# Substitutions in a minibinder against a bacterial dihydrodipicolinate synthase family protein

The target is a bacterial protein of the dihydrodipicolinate synthase family.

Target sequence: MTMPDYPLPPEWVLRRLREGQVIPAHPLALTATHQLDERRQRALTRYYQAAGAGGVAVGVHTTQFSVRDAKHGLLKPVLQLAVETIGECDARTNRETVRIAGLCGTTGQAVKEADLARELRYHAGLLSLGALQDADDNQLIAHCEAVAREIPLVGFYLQPAAGGRLLEGMVSVGLQEGRGRGTRRRKGQSGRRCQARKSSTGSGRLMW

Starting minibinder: MDIDELESELLKLDEEGNIELEVEEDEDFLIVNIRFKLSPDIEVELQVFISKENKEKVAEKVKEFLENLKKLRDEYLED

In silico complex, binder last:
Amino acid sequence: MTMPDYPLPPEWVLRRLREGQVIPAHPLALTATHQLDERRQRALTRYYQAAGAGGVAVGVHTTQFSVRDAKHGLLKPVLQLAVETIGECDARTNRETVRIAGLCGTTGQAVKEADLARELRYHAGLLSLGALQDADDNQLIAHCEAVAREIPLVGFYLQPAAGGRLLEGMVSVGLQEGRGRGTRRRKGQSGRRCQARKSSTGSGRLMW
Amino acid sequence: MDIDELESELLKLDEEGNIELEVEEDEDFLIVNIRFKLSPDIEVELQVFISKENKEKVAEKVKEFLENLKKLRDEYLED
Repeated sequence: MTMPDYPLPPEWVLRRLREGQVIPAHPLALTATHQLDERRQRALTRYYQAAGAGGVAVGVHTTQFSVRDAKHGLLKPVLQLAVETIGECDARTNRETVRIAGLCGTTGQAVKEADLARELRYHAGLLSLGALQDADDNQLIAHCEAVAREIPLVGFYLQPAAGGRLLEGMVSVGLQEGRGRGTRRRKGQSGRRCQARKSSTGSGRLMW
Repeated sequence: MDIDELESELLKLDEEGNIELEVEEDEDFLIVNIRFKLSPDIEVELQVFISKENKEKVAEKVKEFLENLKKLRDEYLED
């Protein structure tokens, strides 16, 4: 059998994901002038690690658009700060925390973000498919494969038309496929759920 | 474990209706998306990937994490 030419996460990361880990989405702490509040951002990271998070997902869900605002260029600084802070916490506590980076946009954008996350030593990406709402199954598979060549993806997708390939350590969230599995969406919600309405913001509060 | 049973276990943590959850099923995994309001000012969103063989541990892990967030809030998030 020919194995796909995709990077794999470290073996301990695969084991942790299979065991089940609580992986919070990291909030975004901003000052009143919309700059990264580094002190509060580090405090949030330390808080989640101390609470026992098995991993942290950065730049995902409700923060995915805010960190990518071109006017502020926050994606790289936010990813760097989280990796640095997690590394410090893990060294102090002799623990290992899974680091997951959010990836989104068209294939070109998501590949670029995956490359950045790999350079910053993230273990895996969590790929949002929101930019591809009109894509058919083959287009979604090609998109995920292109991104997966840059960094392991959380989730994997078995597609019979794609040769039944299993991408170890990856689980795809392509739940619109109807693959004869008992796929179950959020109660009364479609597969386009991931953008929860943010609560109001205020200085010094966790917004998310 | 039945998906409905998992949902029931997780919702036992929610005395005030502060938890919304979605369980999605892949061929090999359950994917649990949890959104809960830790306090009036804090909402947390979790995603858990777990093999179908380890479902009992998911509820326990979520419970411990939520309890720790409440316990440690003032120490780590002072403002």

Nothing here was measured experimentally: all structures and effects on binding are computed predictions.

## The third strand and its surroundings

The first mutant changes binder Gln47 to Phe and is predicted to improve binding. Gln47 offers only backbone hydrogen bonding to target Ile23. Phe keeps this and, in a shifted pose, rests its ring against target Ala25, Ala57, Val60, His61 and Leu126, probably covering a largely nonpolar patch. This becomes the working design.

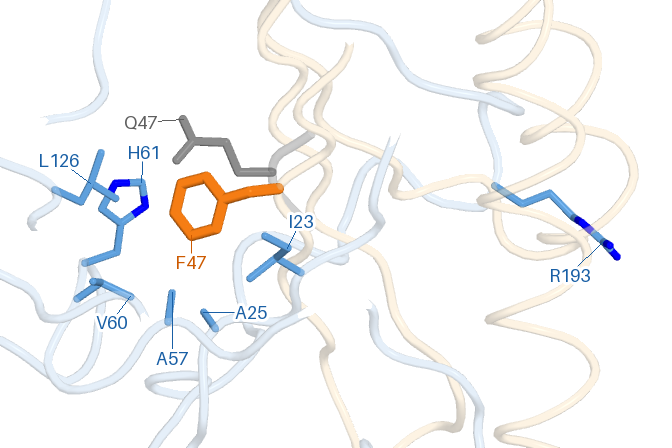
Gln47 to Phe near target Ile23, Ala25, His61 and Leu126, with the old side chain gray, the new one orange and target residues blue. The close-ups each come from a single predicted structure, whose polar contacts are dashed; some don't hold up in repeat predictions, and the text doesn't count them.

Phe47 to Met with Ile50 to Tyr is predicted to bind more weakly. Met still reaches target His61 and Leu126 but loses Ala25, Ala57 and Val60, while Tyr only grazes target Gly20, where Ile sat snugly. Either substitution could be responsible.

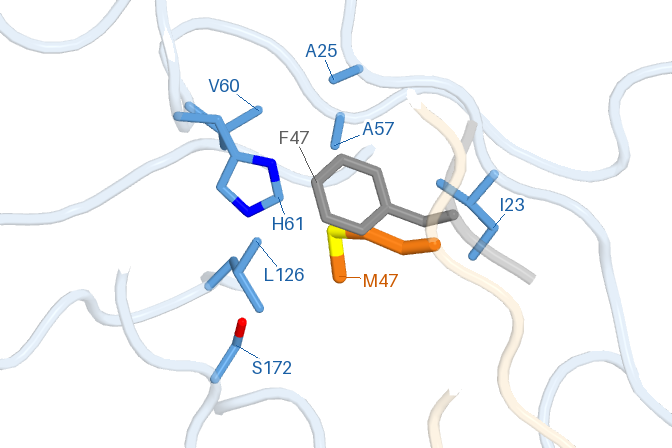
Phe47 to Met near target Ile23, His61 and Leu126.

Pairing Asp4 to Glu with Phe49 to Tyr is predicted to impair binding. Binder residue 4 makes no lasting contact either way. Phe49 lies against target Leu17, Ile23, Ile100 and Val154 and bonds to the Gln21 backbone, whereas Tyr hardly meets the target. A hydroxyl may be unwelcome among these hydrocarbon side chains.

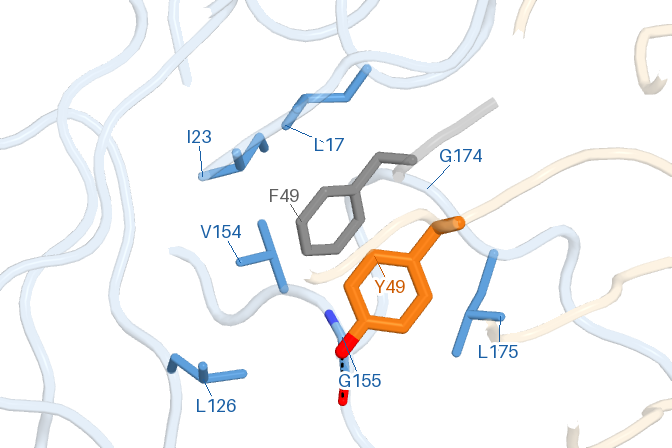
Phe49 to Tyr near target Leu17, Ile23 and Val154.

Glu25 to Asp plus Lys57 to Glu is predicted to be damaging. The salt bridge from binder Glu25 to target Arg184 disappears, plausibly because Asp is shorter. Binder residue 57 has no stable contact in either form, though its charge reversal could contribute.

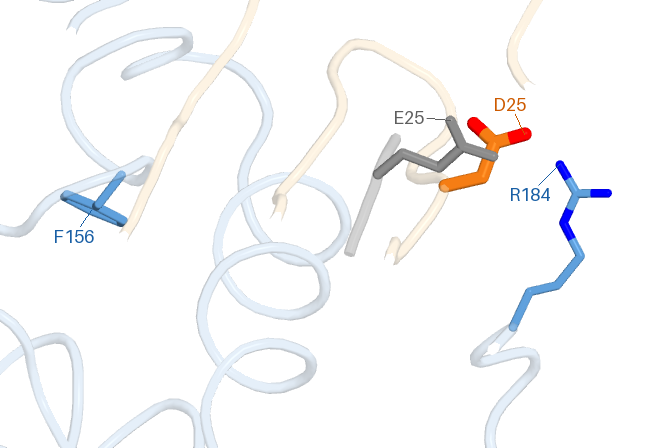
Glu25 to Asp near target Phe156 and Arg184.

Ile42 to Glu combined with Phe47 to Gln is predicted to bind much more weakly. Glu42 finds a salt bridge to target Arg40 where Ile had no steady partner, but Gln47 loses the ring's packing and even the backbone bond to target Ile23. That fits the earlier preference for Phe, although Glu42 may deepen the loss.

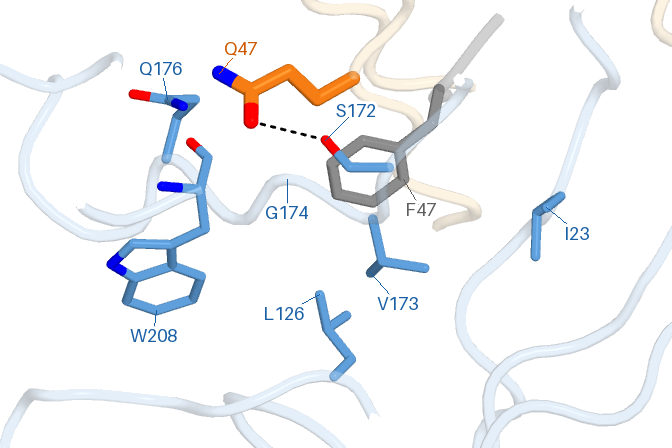
Phe47 to Gln near target Ile23, Leu126 and Trp208.

Ile3 to Val with Leu46 to Ala is predicted to be advantageous. Binder residue 3 has no regular contact before or after, and Ala46 keeps target Pro24 while giving up Val22. As the pose shifts, binder Val44 reaches target Tyr48, and Phe47 gains packing on target Ile23 but leaves Ala25 and Val60. A smaller residue 46 may let the strand settle differently. Both substitutions join the working design.

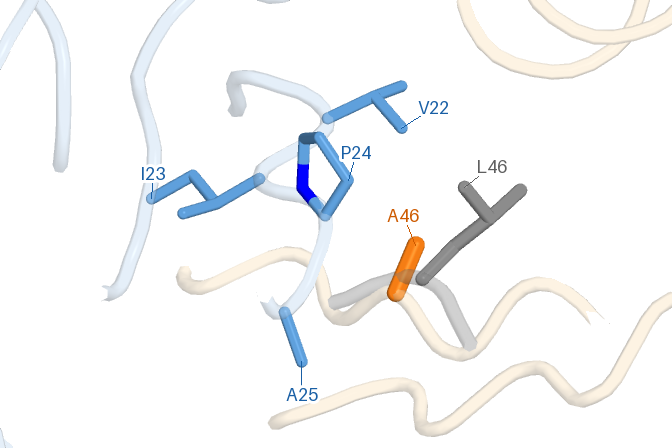
Leu46 to Ala near target Val22 and Pro24.

## The second helix and the strands

Changing Arg73 to Trp is predicted to be tolerated, with no clear gain. Both side chains lie against target Tyr47, suggesting that this contact needs no positive charge. The working design keeps Arg.

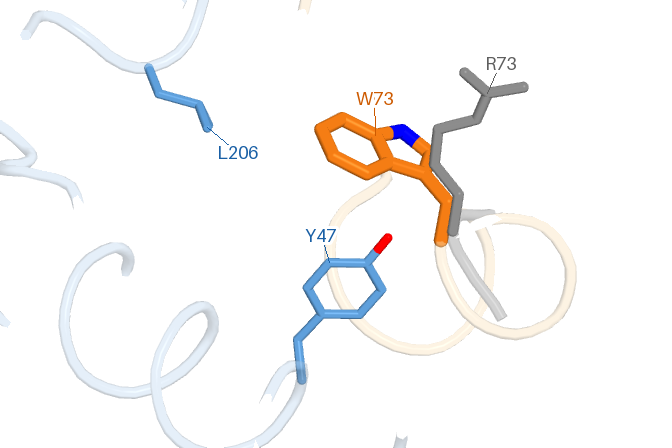
Arg73 to Trp near target Tyr47, with the old binder overlaid on the new pose.

The mutant carrying Val23 to Tyr and Ala46 to Leu is predicted to impair binding severely. Tyr23 hydrogen-bonds to target Arg184, which Val only brushed, and the binder's first strand pairs with that loop. Leu46 regains target Val22. Contacts with target Ile23, Gly155 and Phe156 are lost elsewhere, but with so much gained, the contacts do not readily explain the size of the drop.

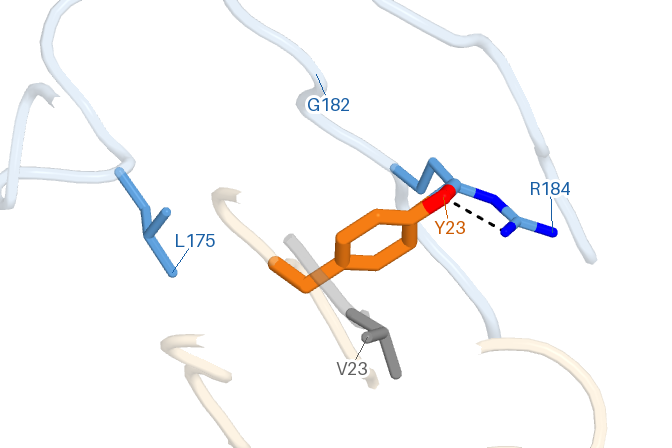
Val23 to Tyr near target Gly182 and Arg184.

Asp28 to Tyr together with Asn68 to Phe is predicted to be very damaging. Tyr28 adds only a glancing contact with target Leu166. Phe68 spreads over target Tyr47, Tyr48 and Ala51, but cannot make Asn's hydrogen bond to the Ala51 backbone. The binder also shifts, and its Glu24, Asp26 and Ile31 leave target Phe156, so the extra packing may cost the fit elsewhere.

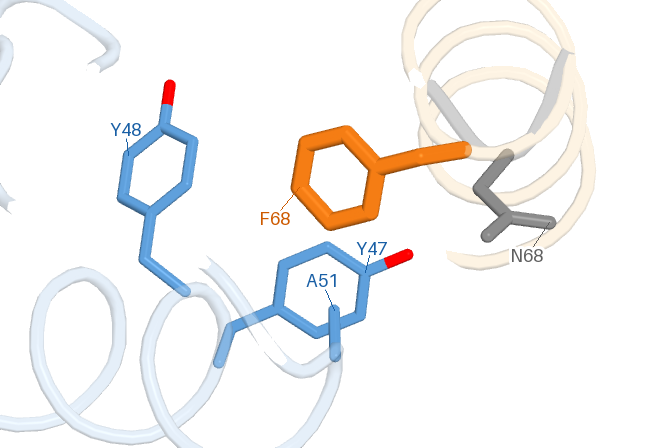
Asn68 to Phe near target Tyr47, Tyr48 and Ala51.

Weaker binding is predicted for Asp28 to His with Ser51 to Asn. Neither Asp28 nor His28 holds a target contact. Ser51 bonds to the backbone of target Arg18 through both main chain and hydroxyl, while Asn scarcely reaches it. The larger amide probably fits this end of the strand poorly.

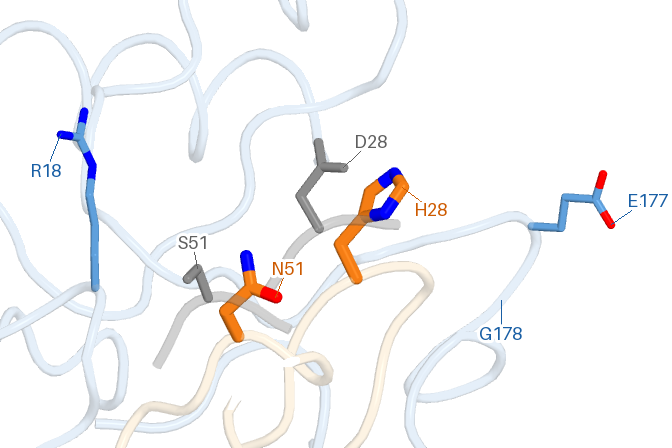
Ser51 to Asn and Asp28 to His, with target Arg18, Glu177 and Gly178.

## Around the target's arginine-rich loop

With Leu21 to Val and Glu22 to Tyr, the binder is predicted to bind more tightly. Binder residue 21 only skims the target loop in either form. Tyr22 settles against target Thr183, where Glu had just fleeting loop contacts, and binder Phe65 gains target Tyr48. The new ring is a plausible contributor, though neither substitution is tested alone. Both are carried into the working design.

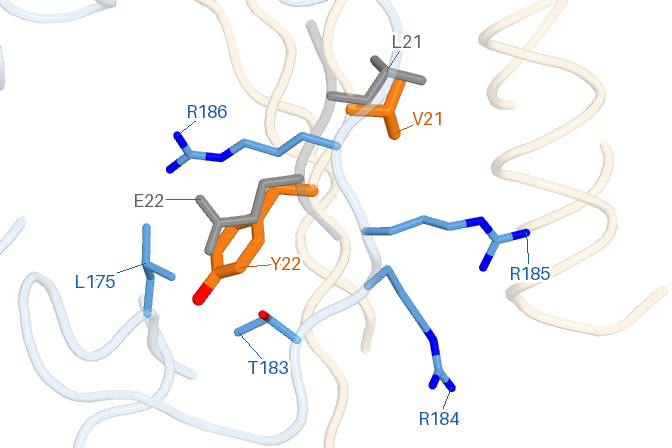
Glu22 to Tyr and Leu21 to Val near target Thr183, Arg184, Arg185 and Arg186.

Glu43 to Gln is predicted to be neutral and is not kept. Glu is only loosely near target Arg193, Arg197 and Trp208, and Gln near Arg205, so removing the charge breaks no steady salt bridge.

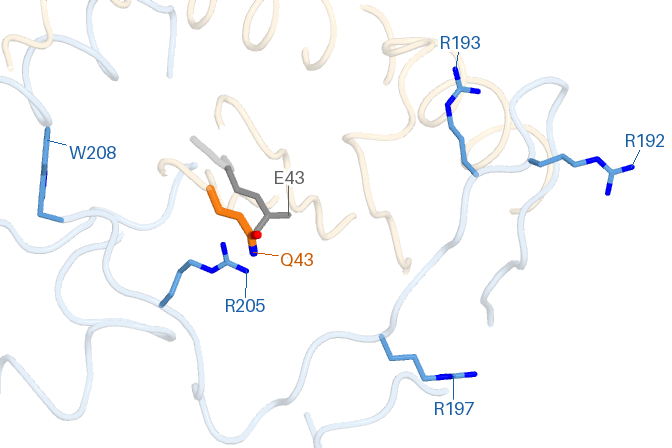
Glu43 to Gln near target Arg193, Arg197, Arg205 and Trp208.

Glu7 to Ile is likewise predicted to leave binding about the same. The contact moves from target Arg184 to Arg186, and binder Val21 gains a backbone bond to target Gly188 while Tyr22 leaves target Thr183. These exchanges may cancel, and Glu stays.

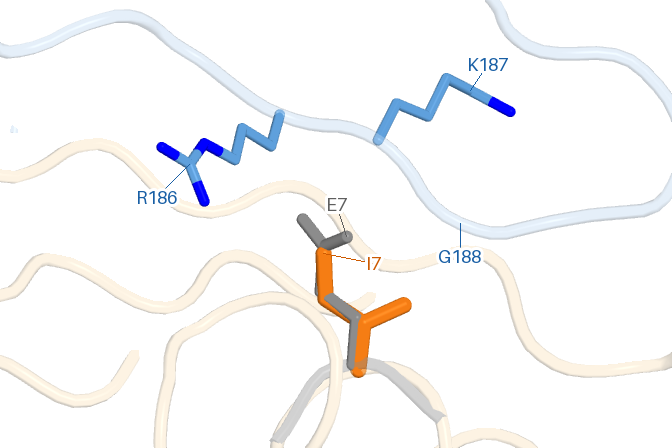
Glu7 to Ile near target Arg186, Lys187 and Gly188, with the old binder overlaid on the new pose.

## Along the third strand and its neighbours

Ala46 to Leu with Phe47 to Asn is predicted to weaken binding greatly. Leu again adds target Val22. Asn preserves the backbone bond to target Ile23 but loses the packing on Ile23, Ile100 and Leu126. Backbone pairing seems insufficient without a nonpolar side chain here, though Leu46 may share the cost.

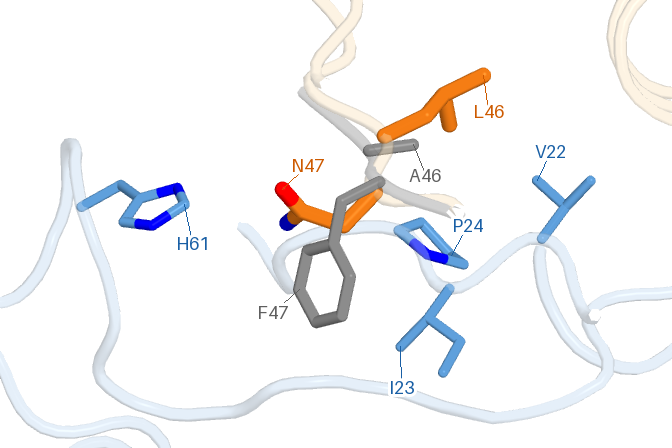
Phe47 to Asn and Ala46 to Leu near target Val22, Ile23, Pro24 and His61, with the old binder overlaid on the new pose.

On its own, Ile50 to His is predicted to be highly damaging. Ile lies against target Glu19 and Gly20; His keeps only Gly20, and the shifted binder loses contacts with target Gly155, Thr183 and Arg184. Taken with the Tyr50 mutant, this suggests that a branched aliphatic side chain fits better than a polar ring.

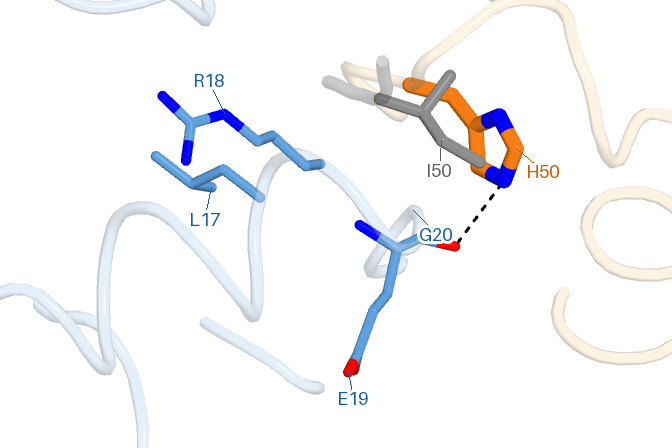
Ile50 to His near target Glu19 and Gly20.

Glu45 to Phe plus Asn54 to Asp is predicted to be tolerated, leaving the working design unchanged. Phe retains the backbone bond to target Ala25 and trades Glu's hydrogen bond to target His61 for packing across His61 and Thr62. Asp54 loses Asn's bond to the target Arg18 backbone. The added packing may offset these losses.

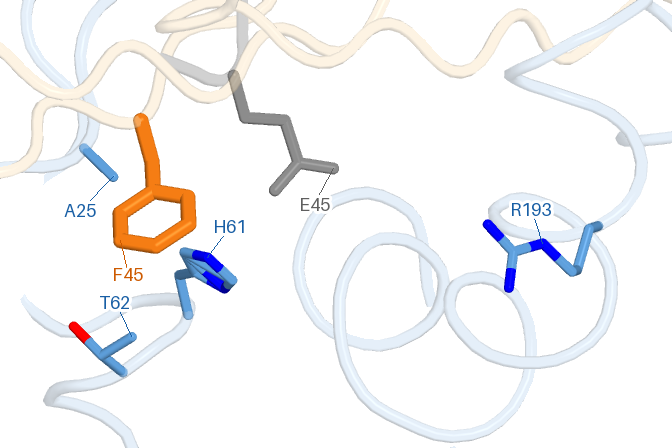
Glu45 to Phe near target Ala25, His61 and Thr62.

Little change in binding is predicted for Leu11 to Ile with Glu20 to Asp. Ile extends Leu's contact with target Lys187 to Gly188 and Gln189, while Asp loses Glu's hold on Gln189. Even a new salt bridge from binder Asp4 to target Lys187 brings no net gain, and neither substitution is kept.

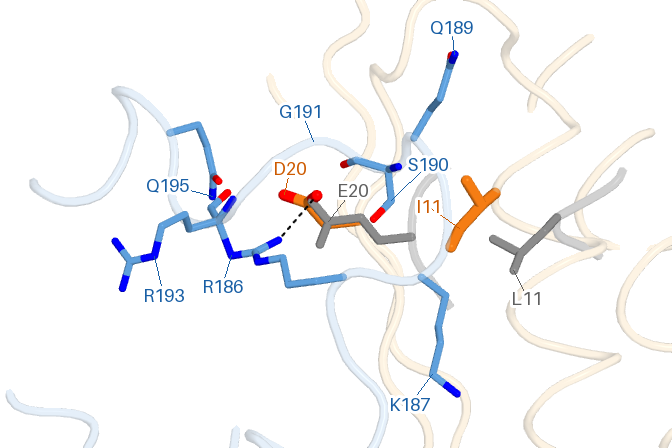
Glu20 to Asp and Leu11 to Ile near target Arg186, Lys187, Gln189 and Ser190.

## What the target wants from a binder

The best design carries Ile3 to Val, Leu21 to Val, Glu22 to Tyr, Leu46 to Ala and Gln47 to Phe. It is predicted to bind far more tightly than the start, with a confidently modelled interface.

Final sequence: MDVDELESELLKLDEEGNIEVYVEEDEDFLIVNIRFKLSPDIEVEAFVFISKENKEKVAEKVKEFLENLKKLRDEYLED

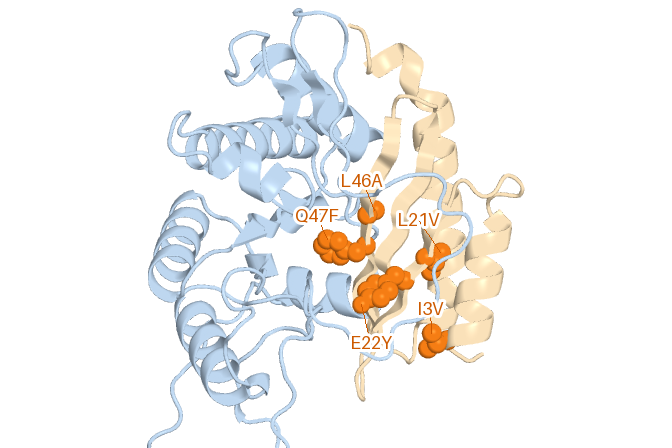
The final complex, with the target pale blue, the binder pale orange and side chains that differ from the start as orange spheres.

The predictions favor a binder strand whose residues 45, 47 and 51 pair with the backbone of target Ala25, Ile23 and Arg18. Along that strand they favor Phe47 against target Ile23, Ile100 and Leu126, Phe49 against target Val154, and an aliphatic Ile50. Small residues at binder positions 46 and 51 also look preferable, although those comparisons involve paired substitutions.

The binder's second helix covers the target surface around Tyr47 and Ala51 with Phe65, Leu69, Leu72 and Tyr76, none of which is varied here, and adds a hydrogen bond from Asn68. At the target's arginine-rich loop, the favored design places Tyr22 on target Thr183 and keeps Glu25 long enough to reach target Arg184. Binder positions 7, 43 and 73 appear permissive.

The predictions argue against polar amides at binder position 47, polar rings at 49 or 50, and added bulk that makes local contacts while drawing the binder away from target Gly155 and Phe156.